# Shaping a nanobody against PpaX

An aspartate sits on a helix of PpaX, a protein from Lactobacillaceae, beside a patch of phenylalanines. This is the site approached by the binder, a 113-residue nanobody. The structures and binding effects described here come from computation and are plausible guesses, with nothing measured.

Target sequence: MKSFIFDVDGTLLSTESMYMKSLQQTLEENGIHKAYEELYAIFGLPSLDALIKFGIENPEEMQRQWQDHYHDFWDEVQLFAGVTDMLADLKATGVQLGIVTSNTPEEFADHADAFGINGYFDDFVFAGQTPKMKPAADPILKSMADLKATPETSIYIGDSVHDMHAAHNAGIKFGMAAWGVRDRDVFNDEAEFIFETPADILKLVD

Starting nanobody: DVQLQASGGGSVQAGGSLRLSCVASQNFPDTVSMGWYRQVPGSQRERVALILVGFLIYAGSVEGRFTISRDNAKNSIYLQMNNLKPEDSAVYYCRADLYRDYWGQGTQVTVSS

Structure prediction before any mutation:
Amino acid sequence: MKSFIFDVDGTLLSTESMYMKSLQQTLEENGIHKAYEELYAIFGLPSLDALIKFGIENPEEMQRQWQDHYHDFWDEVQLFAGVTDMLADLKATGVQLGIVTSNTPEEFADHADAFGINGYFDDFVFAGQTPKMKPAADPILKSMADLKATPETSIYIGDSVHDMHAAHNAGIKFGMAAWGVRDRDVFNDEAEFIFETPADILKLVD
Amino acid sequence: DVQLQASGGGSVQAGGSLRLSCVASQNFPDTVSMGWYRQVPGSQRERVALILVGFLIYAGSVEGRFTISRDNAKNSIYLQMNNLKPEDSAVYYCRADLYRDYWGQGTQVTVSS
Repeated sequence: MKSFIFDVDGTLLSTESMYMKSLQQTLEENGIHKAYEELYAIFGLPSLDALIKFGIENPEEMQRQWQDHYHDFWDEVQLFAGVTDMLADLKATGVQLGIVTSNTPEEFADHADAFGINGYFDDFVFAGQTPKMKPAADPILKSMADLKATPETSIYIGDSVHDMHAAHNAGIKFGMAAWGVRDRDVFNDEAEFIFETPADILKLVD
Repeated sequence: DVQLQASGGGSVQAGGSLRLSCVASQNFPDTVSMGWYRQVPGSQRERVALILVGFLIYAGSVEGRFTISRDNAKNSIYLQMNNLKPEDSAVYYCRADLYRDYWGQGTQVTVSS
């Protein structure tokens, strides 16, 4: 592999708790009671699209309320163990590194930018930069175009079925970041690679 | 080692303008996040403006009045501050994110009524 493209939430950063607790609190303040596990199904989607999927009648207003609660749970965001070392080791080999995330630029700036990982990456694709979002191919196709990458030597690494479908819809291989995955069975054994730790990704460097 | 040198602070009357400069000791890739933060005594640093991979992100309190820019030929970022208010008075710090955070030493901005 020569081009390694990464999701952020649930792959590089442990962000599930921040997003899900802030969402649950927001919904409860609006009289909507959802169990945490019911909310997990939308982890990895852009925040507005997640609300639309739940059938929220005024999703833009609910999105603002949800985002206002992120700060209440910021101390729960951290890098997964081994991520920084993996990125540094990949960078040292001269491979291309990209991000494809469901975060907007502002969301990424608020809770991801502070972890000192941006310098490892050659390209970033944020929510809103393509006509269609994951699981559509559009963001991954944009990332490959920006990197001048070929499908045969490109891999998308993520923690959700949406990530896997986006990779496959773009004609590239998917690697499961198993350290961020609750239930591997939902992938139906369709991931070409399963990485138990971030360091396992280095086995794909030619 | 990376070094950032902030300058251009000073005293102005409300409604005035200042331009801050931050010079880096080395060139950074365009993917490196660079920005301006400010701090008043007794408070945490707050983000004022950020260049994130070509996206310009501003704090709501400065949007429309402040403009961040980057000049790669000079290894520099700038903050053009227009229509300054007394509440903009702070020490302003530049930041670059290259494998870790790098901070300038800061430059004082004082806005009088």

Numbering runs sequentially along each chain rather than following an antibody scheme. Each variant is built from and compared with the parent, the best design so far.

## p.Leu50Phe/p.Phe55Tyr/p.Ile57Leu

Should I prioritize these CDR2 swaps? No, predicted binding falls sharply.

Phe50 rests on target Ala109, which Leu50 only grazes. But binder Phe55 lies against target Pro105, Phe126 and Gln129, whereas Tyr55 keeps only Pro105. Leu57 retains target Glu106 and loses Pro105. Thinner packing may outweigh the gain.

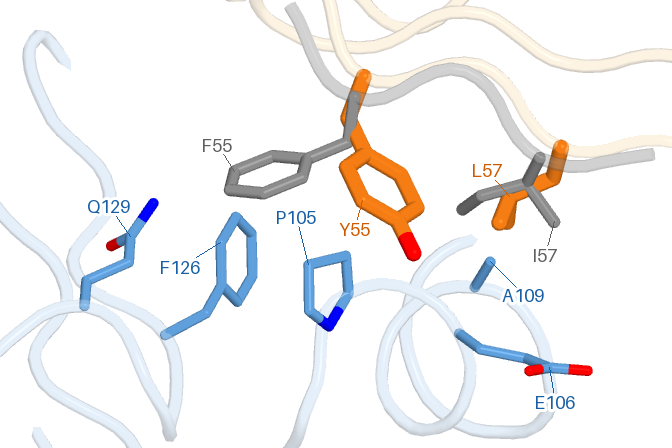
Binder p.Phe55Tyr/p.Ile57Leu near target Pro105, Glu106 and Phe126, with old side chains gray, new ones orange and target residues blue. Throughout, dashed lines are the polar contacts of just the one model drawn; a bond that most other predictions lack is treated as absent in the text.

## p.Tyr99Glu/p.Arg100Thr/p.Asp101Val

Would this CDR3 variant bind more weakly than the parent, or more strongly? More weakly, the prediction says.

Binder Tyr99 covers target Gly119 and Tyr120, while Glu99 trades Gly119 for Lys91. Binder positions 100 and 101 make little contact either way, so the missing ring is a plausible cause, though not an isolated one.

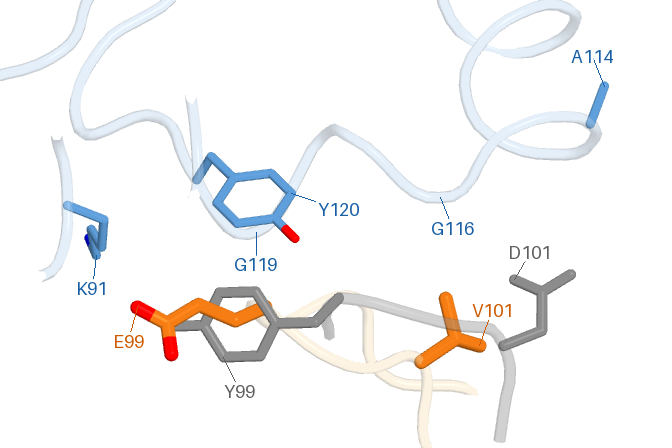
Binder p.Tyr99Glu/p.Asp101Val with target Lys91, Gly119 and Tyr120.

## p.Val53Ile

What happens to affinity when this swap enters CDR2? Predicted affinity drops steeply.

Valine and isoleucine both nestle against target Phe124 and Phe126, so the contacts leave this loss unexplained.

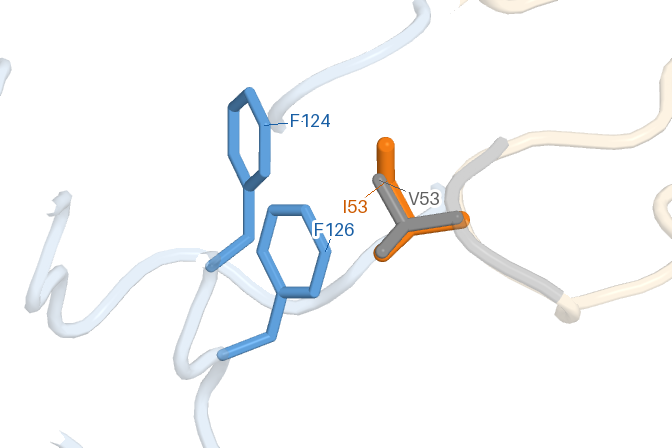
Binder p.Val53Ile with target Phe124 and Phe126.

## p.Phe28Leu/p.Phe55Leu/p.Leu98Tyr

How do these swaps, one per CDR, alter recognition? Modelled recognition becomes much poorer.

Binder positions 28 and 98 contribute little contact before or after. Leu55 keeps target Pro105 and Phe126 but misses Gln129. Elsewhere, binder Thr31 loses its hydrogen bond to the target's Phe121 backbone, suggesting a wider loosening.

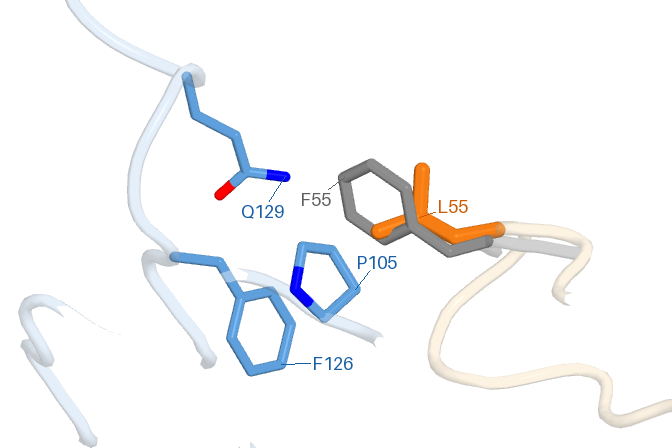
Binder p.Phe55Leu with target Pro105, Phe126 and Gln129.

## p.Leu52Phe/p.Leu98Met/p.Arg100Ser

Can I order this variant without worrying about binding? No, binding is expected to drop.

In CDR2, Leu52 touches target Pro105, Phe108, Ala109 and Phe126. Phe52 exchanges Pro105 and Ala109 for Asn118 and Phe124, and its bulk may displace binder Val53, which leaves Phe126. The CDR3 swaps remove only glancing contacts.

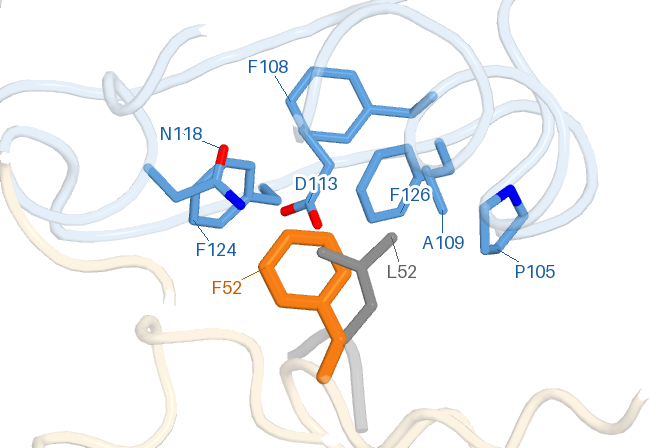
Binder p.Leu52Phe with target Phe108, Asn118, Phe124 and Phe126.

## p.Thr31Ser/p.Gly54Asp/p.Phe55Leu

What verdict do these swaps earn? A very unfavourable one, with predicted binding far lower.

The variant has no reliable docked arrangement. In the parent, CDR1's Thr31 bonds to the target's Phe121 backbone and touches Asp122 and Phe124. Trimming it, replacing flexible Gly54 or removing the Phe55 ring could each contribute.

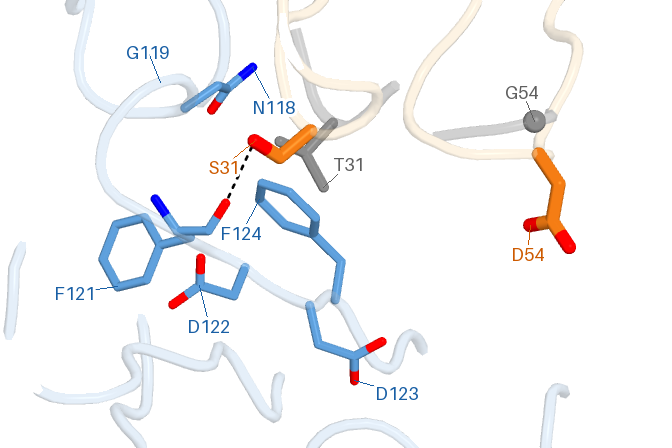
Binder p.Thr31Ser/p.Gly54Asp with target Phe121, Asp122 and Phe124.

## p.Leu52Ile/p.Val53Met/p.Asp97Arg

Does this variant deserve priority? Yes, predicted binding rises, and it becomes the parent.

In CDR3, Asp97 puts a negative charge beside target Asp113. Arg97 instead forms a salt bridge with Asp113 and takes over the bond to its backbone from binder Arg95. Ile52 settles on target Phe108 and Phe124, and Met53 extends to Asp123. Binder Thr31 gains a backbone hydrogen bond to target Asn118. Turning repulsion into attraction is an appealing explanation, but the three swaps share the credit.

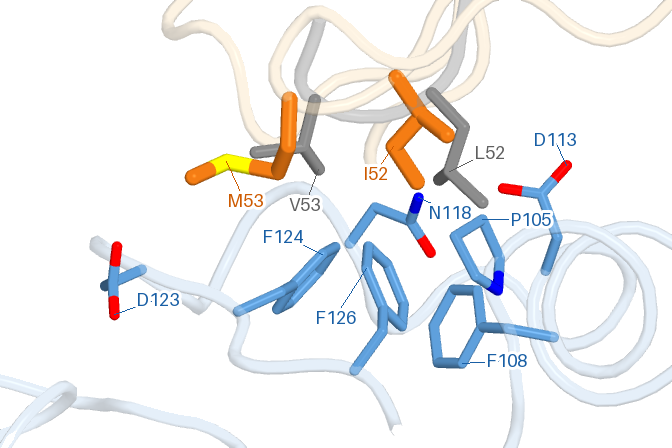
Binder p.Leu52Ile/p.Val53Met with target Phe108, Asp123, Phe124 and Phe126.

## p.Ile57Tyr

Is binding weaker or stronger with this CDR2 swap? Far weaker, by prediction.

Binder Ile57 fits against target Pro105 and Glu106. With tyrosine, no trustworthy complex emerges, perhaps because the ring is too large for that spot.

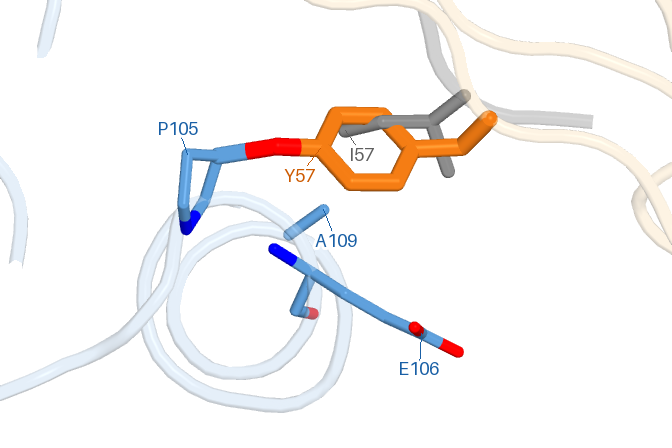
Binder p.Ile57Tyr with target Pro105, Glu106 and Ala109.

## p.Tyr99Gly

What does this CDR3 swap do to affinity? Computed affinity plunges.

In this parent, Tyr99 lies on target Gly119 and Tyr120 and bonds to the Gly119 backbone. Glycine leaves the docking uncertain, probably because it removes the side chain and frees the loop.

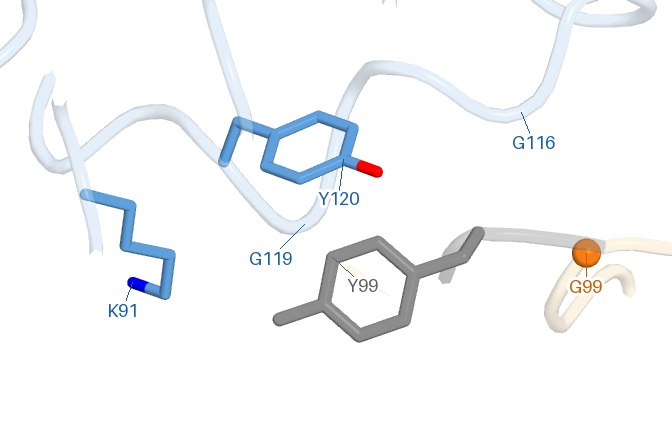
Binder p.Tyr99Gly with target Gly119 and Tyr120.

## p.Thr31Gln

How does recognition change with this CDR1 swap? It is predicted to worsen greatly.

Gln31 still hydrogen-bonds to target Asn118 and Phe121, but abandons threonine's packing along Phe121 to Phe124. Binder Ile52 and Met53 also lose contacts with the target's strand. The longer side chain may hold the nanobody away.

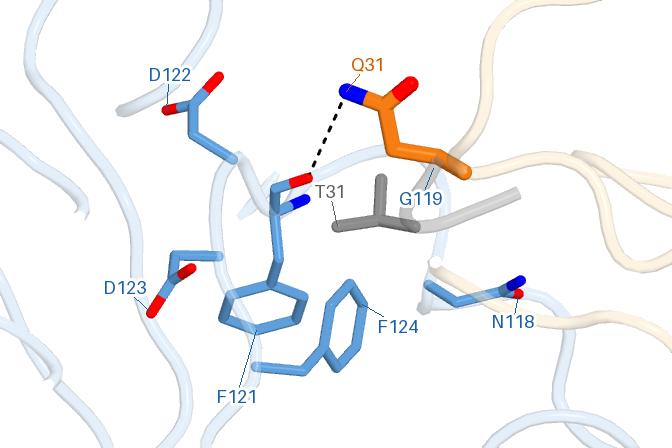
Binder p.Thr31Gln with target Asn118, Phe121, Asp123 and Phe124.

## p.Ile52Glu

Is this CDR2 variant safe to order? No, expect a large loss of binding.

Binder Ile52 sits against target Phe108 and Phe124, and the glutamate variant finds no convincing placement. Burying a charge among these rings would probably be costly.

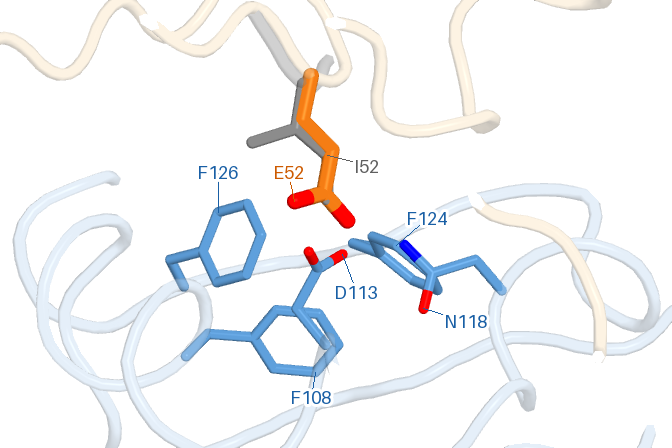
Binder p.Ile52Glu, overlaid on the parent's pose, with target Phe108, Phe124 and Phe126.

## p.Tyr99Ile

What is the verdict on this CDR3 swap? Unfavourable, as modelled binding goes down.

Ile99 keeps target Tyr120 but loses Gly119, and binder Leu98 loses its backbone bond to that glycine. The penalty is milder than with Gly99, suggesting that hydrophobic bulk partly replaces tyrosine.

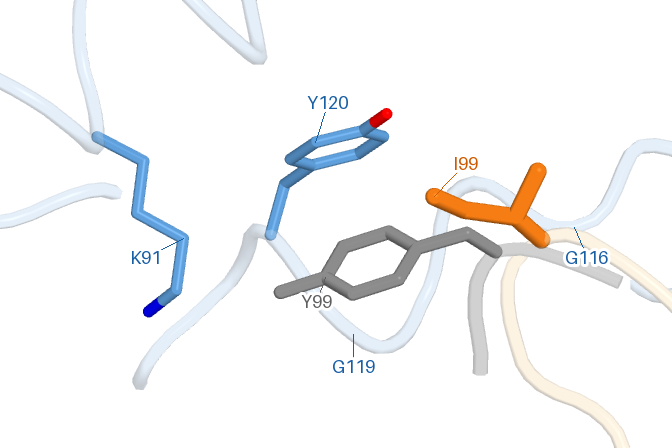
Binder p.Tyr99Ile with target Gly119 and Tyr120.

## p.Phe55Met

Should this CDR2 swap be a priority? No, predicted binding falls a long way.

Met55 holds target Pro105 but lets go of Phe126 and Gln129, and binder Arg47 loses its bond to the target's Ala109 backbone. A flexible chain apparently cannot span this surface as phenylalanine does.

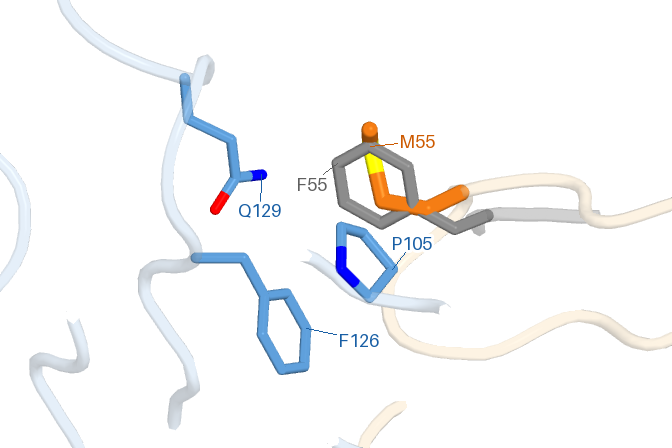
Binder p.Phe55Met with target Pro105, Phe126 and Gln129.

## p.Ser33Tyr

Would this CDR1 variant bind more weakly or more strongly? More strongly, according to the prediction, so it becomes the parent.

Ser33 offers a hydrogen bond to target Asp113. Tyr33 lies along Phe108, Ala109 and Asp113 and bonds to the backbone of Pro105 and Ala109. The ring seems to fill space that serine leaves open. Nearby, binder Arg47 trades its Ala109 backbone bond for a salt bridge with target Glu106, and Ile52 moves from Phe108 to Phe126.

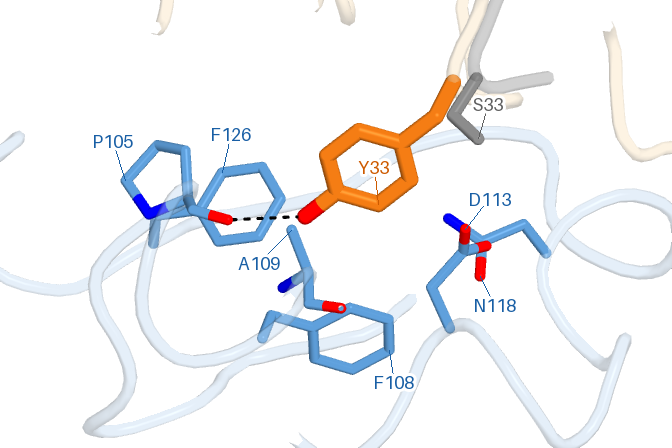
Binder p.Ser33Tyr with target Pro105, Phe108, Ala109 and Asp113.

## p.Thr31Asp/p.Phe55Leu/p.Ile57Leu

What becomes of affinity with these swaps? Predicted affinity falls heavily.

No dependable binding position is found. Asp31 would bring negative charge toward target Asp122 and Asp123, while the leucines replace both binder residues packed around target Pro105. Either change could be responsible.

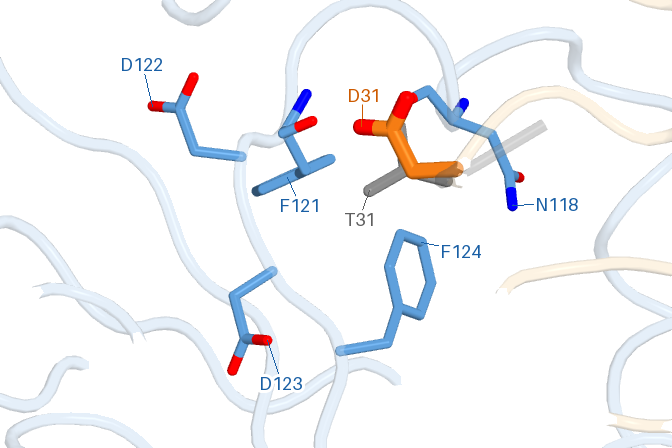
Binder p.Thr31Asp, overlaid on the parent's pose, with target Asp122, Asp123 and Phe124.

## p.Thr31Lys/p.Val32Ile/p.Arg97Lys

How do these swaps affect recognition? Computed recognition deteriorates severely.

Lys31 forms a salt bridge with target Asp122 but gives up threonine's hydrogen bonds and packing. Ile32 loses valine's contact with target Asn118. Lys97 keeps only the bond to the Asp113 backbone, where arginine also engages Ala114 and Gly116. Binder Tyr33 loses its backbone partners too. The added charge pairing apparently cannot repay these losses.

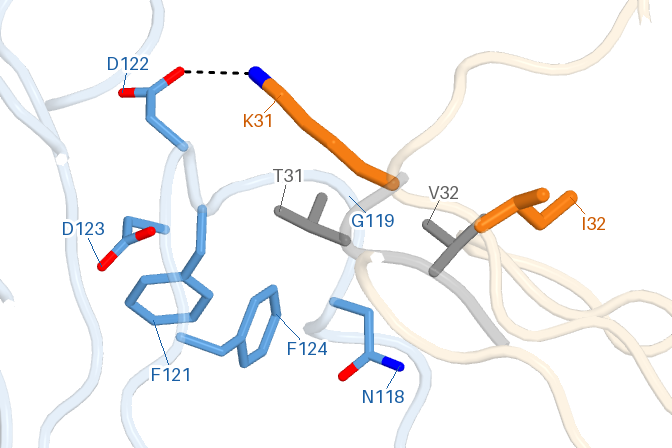
Binder p.Thr31Lys/p.Val32Ile with target Asn118, Phe121 and Asp122.

## The resulting nanobody

The best design carries p.Ser33Tyr/p.Leu52Ile/p.Val53Met/p.Asp97Arg. It is predicted to bind better than the start, with a confidently modelled interface.

Final sequence: DVQLQASGGGSVQAGGSLRLSCVASQNFPDTVYMGWYRQVPGSQRERVALIIMGFLIYAGSVEGRFTISRDNAKNSIYLQMNNLKPEDSAVYYCRARLYRDYWGQGTQVTVSS

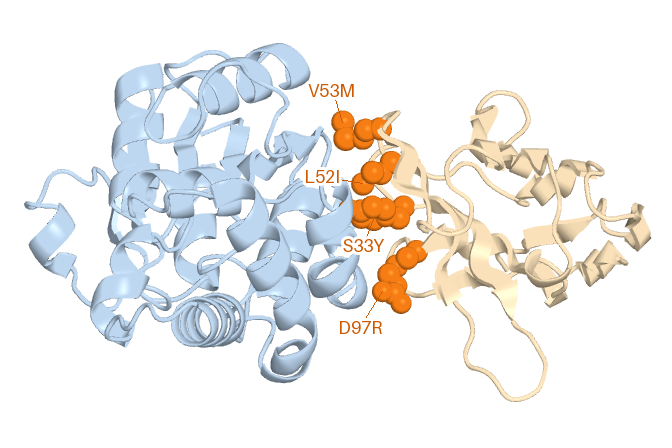
The whole final complex, with the target pale blue, the binder pale orange and side chains that differ from the start as orange spheres.

## What does PpaX want from a binder?

The predictions favor positive charge facing the target's acidic helix: binder Arg47 at Glu106 and Asp110, and Arg95 and Arg97 around Asp113. They also favor aromatic side chains at particular places, with binder Tyr33 along that helix, Phe55 across target Pro105 and Phe126, and Tyr99 over Gly119 and Tyr120.

Compact Thr31 suits the target's Asn118 to Phe124 stretch, and Ile57 suits Pro105 and Glu106. Hydrophobic Ile52 and Met53 meet target Phe126 and Phe124, although their benefit is seen only together with Arg97.

The predictions argue against an acid at binder position 52, long side chains at 31, tyrosine at 57, and giving up the ring at 55 or 99. Even a swap as mild as p.Val53Ile can carry a large predicted cost.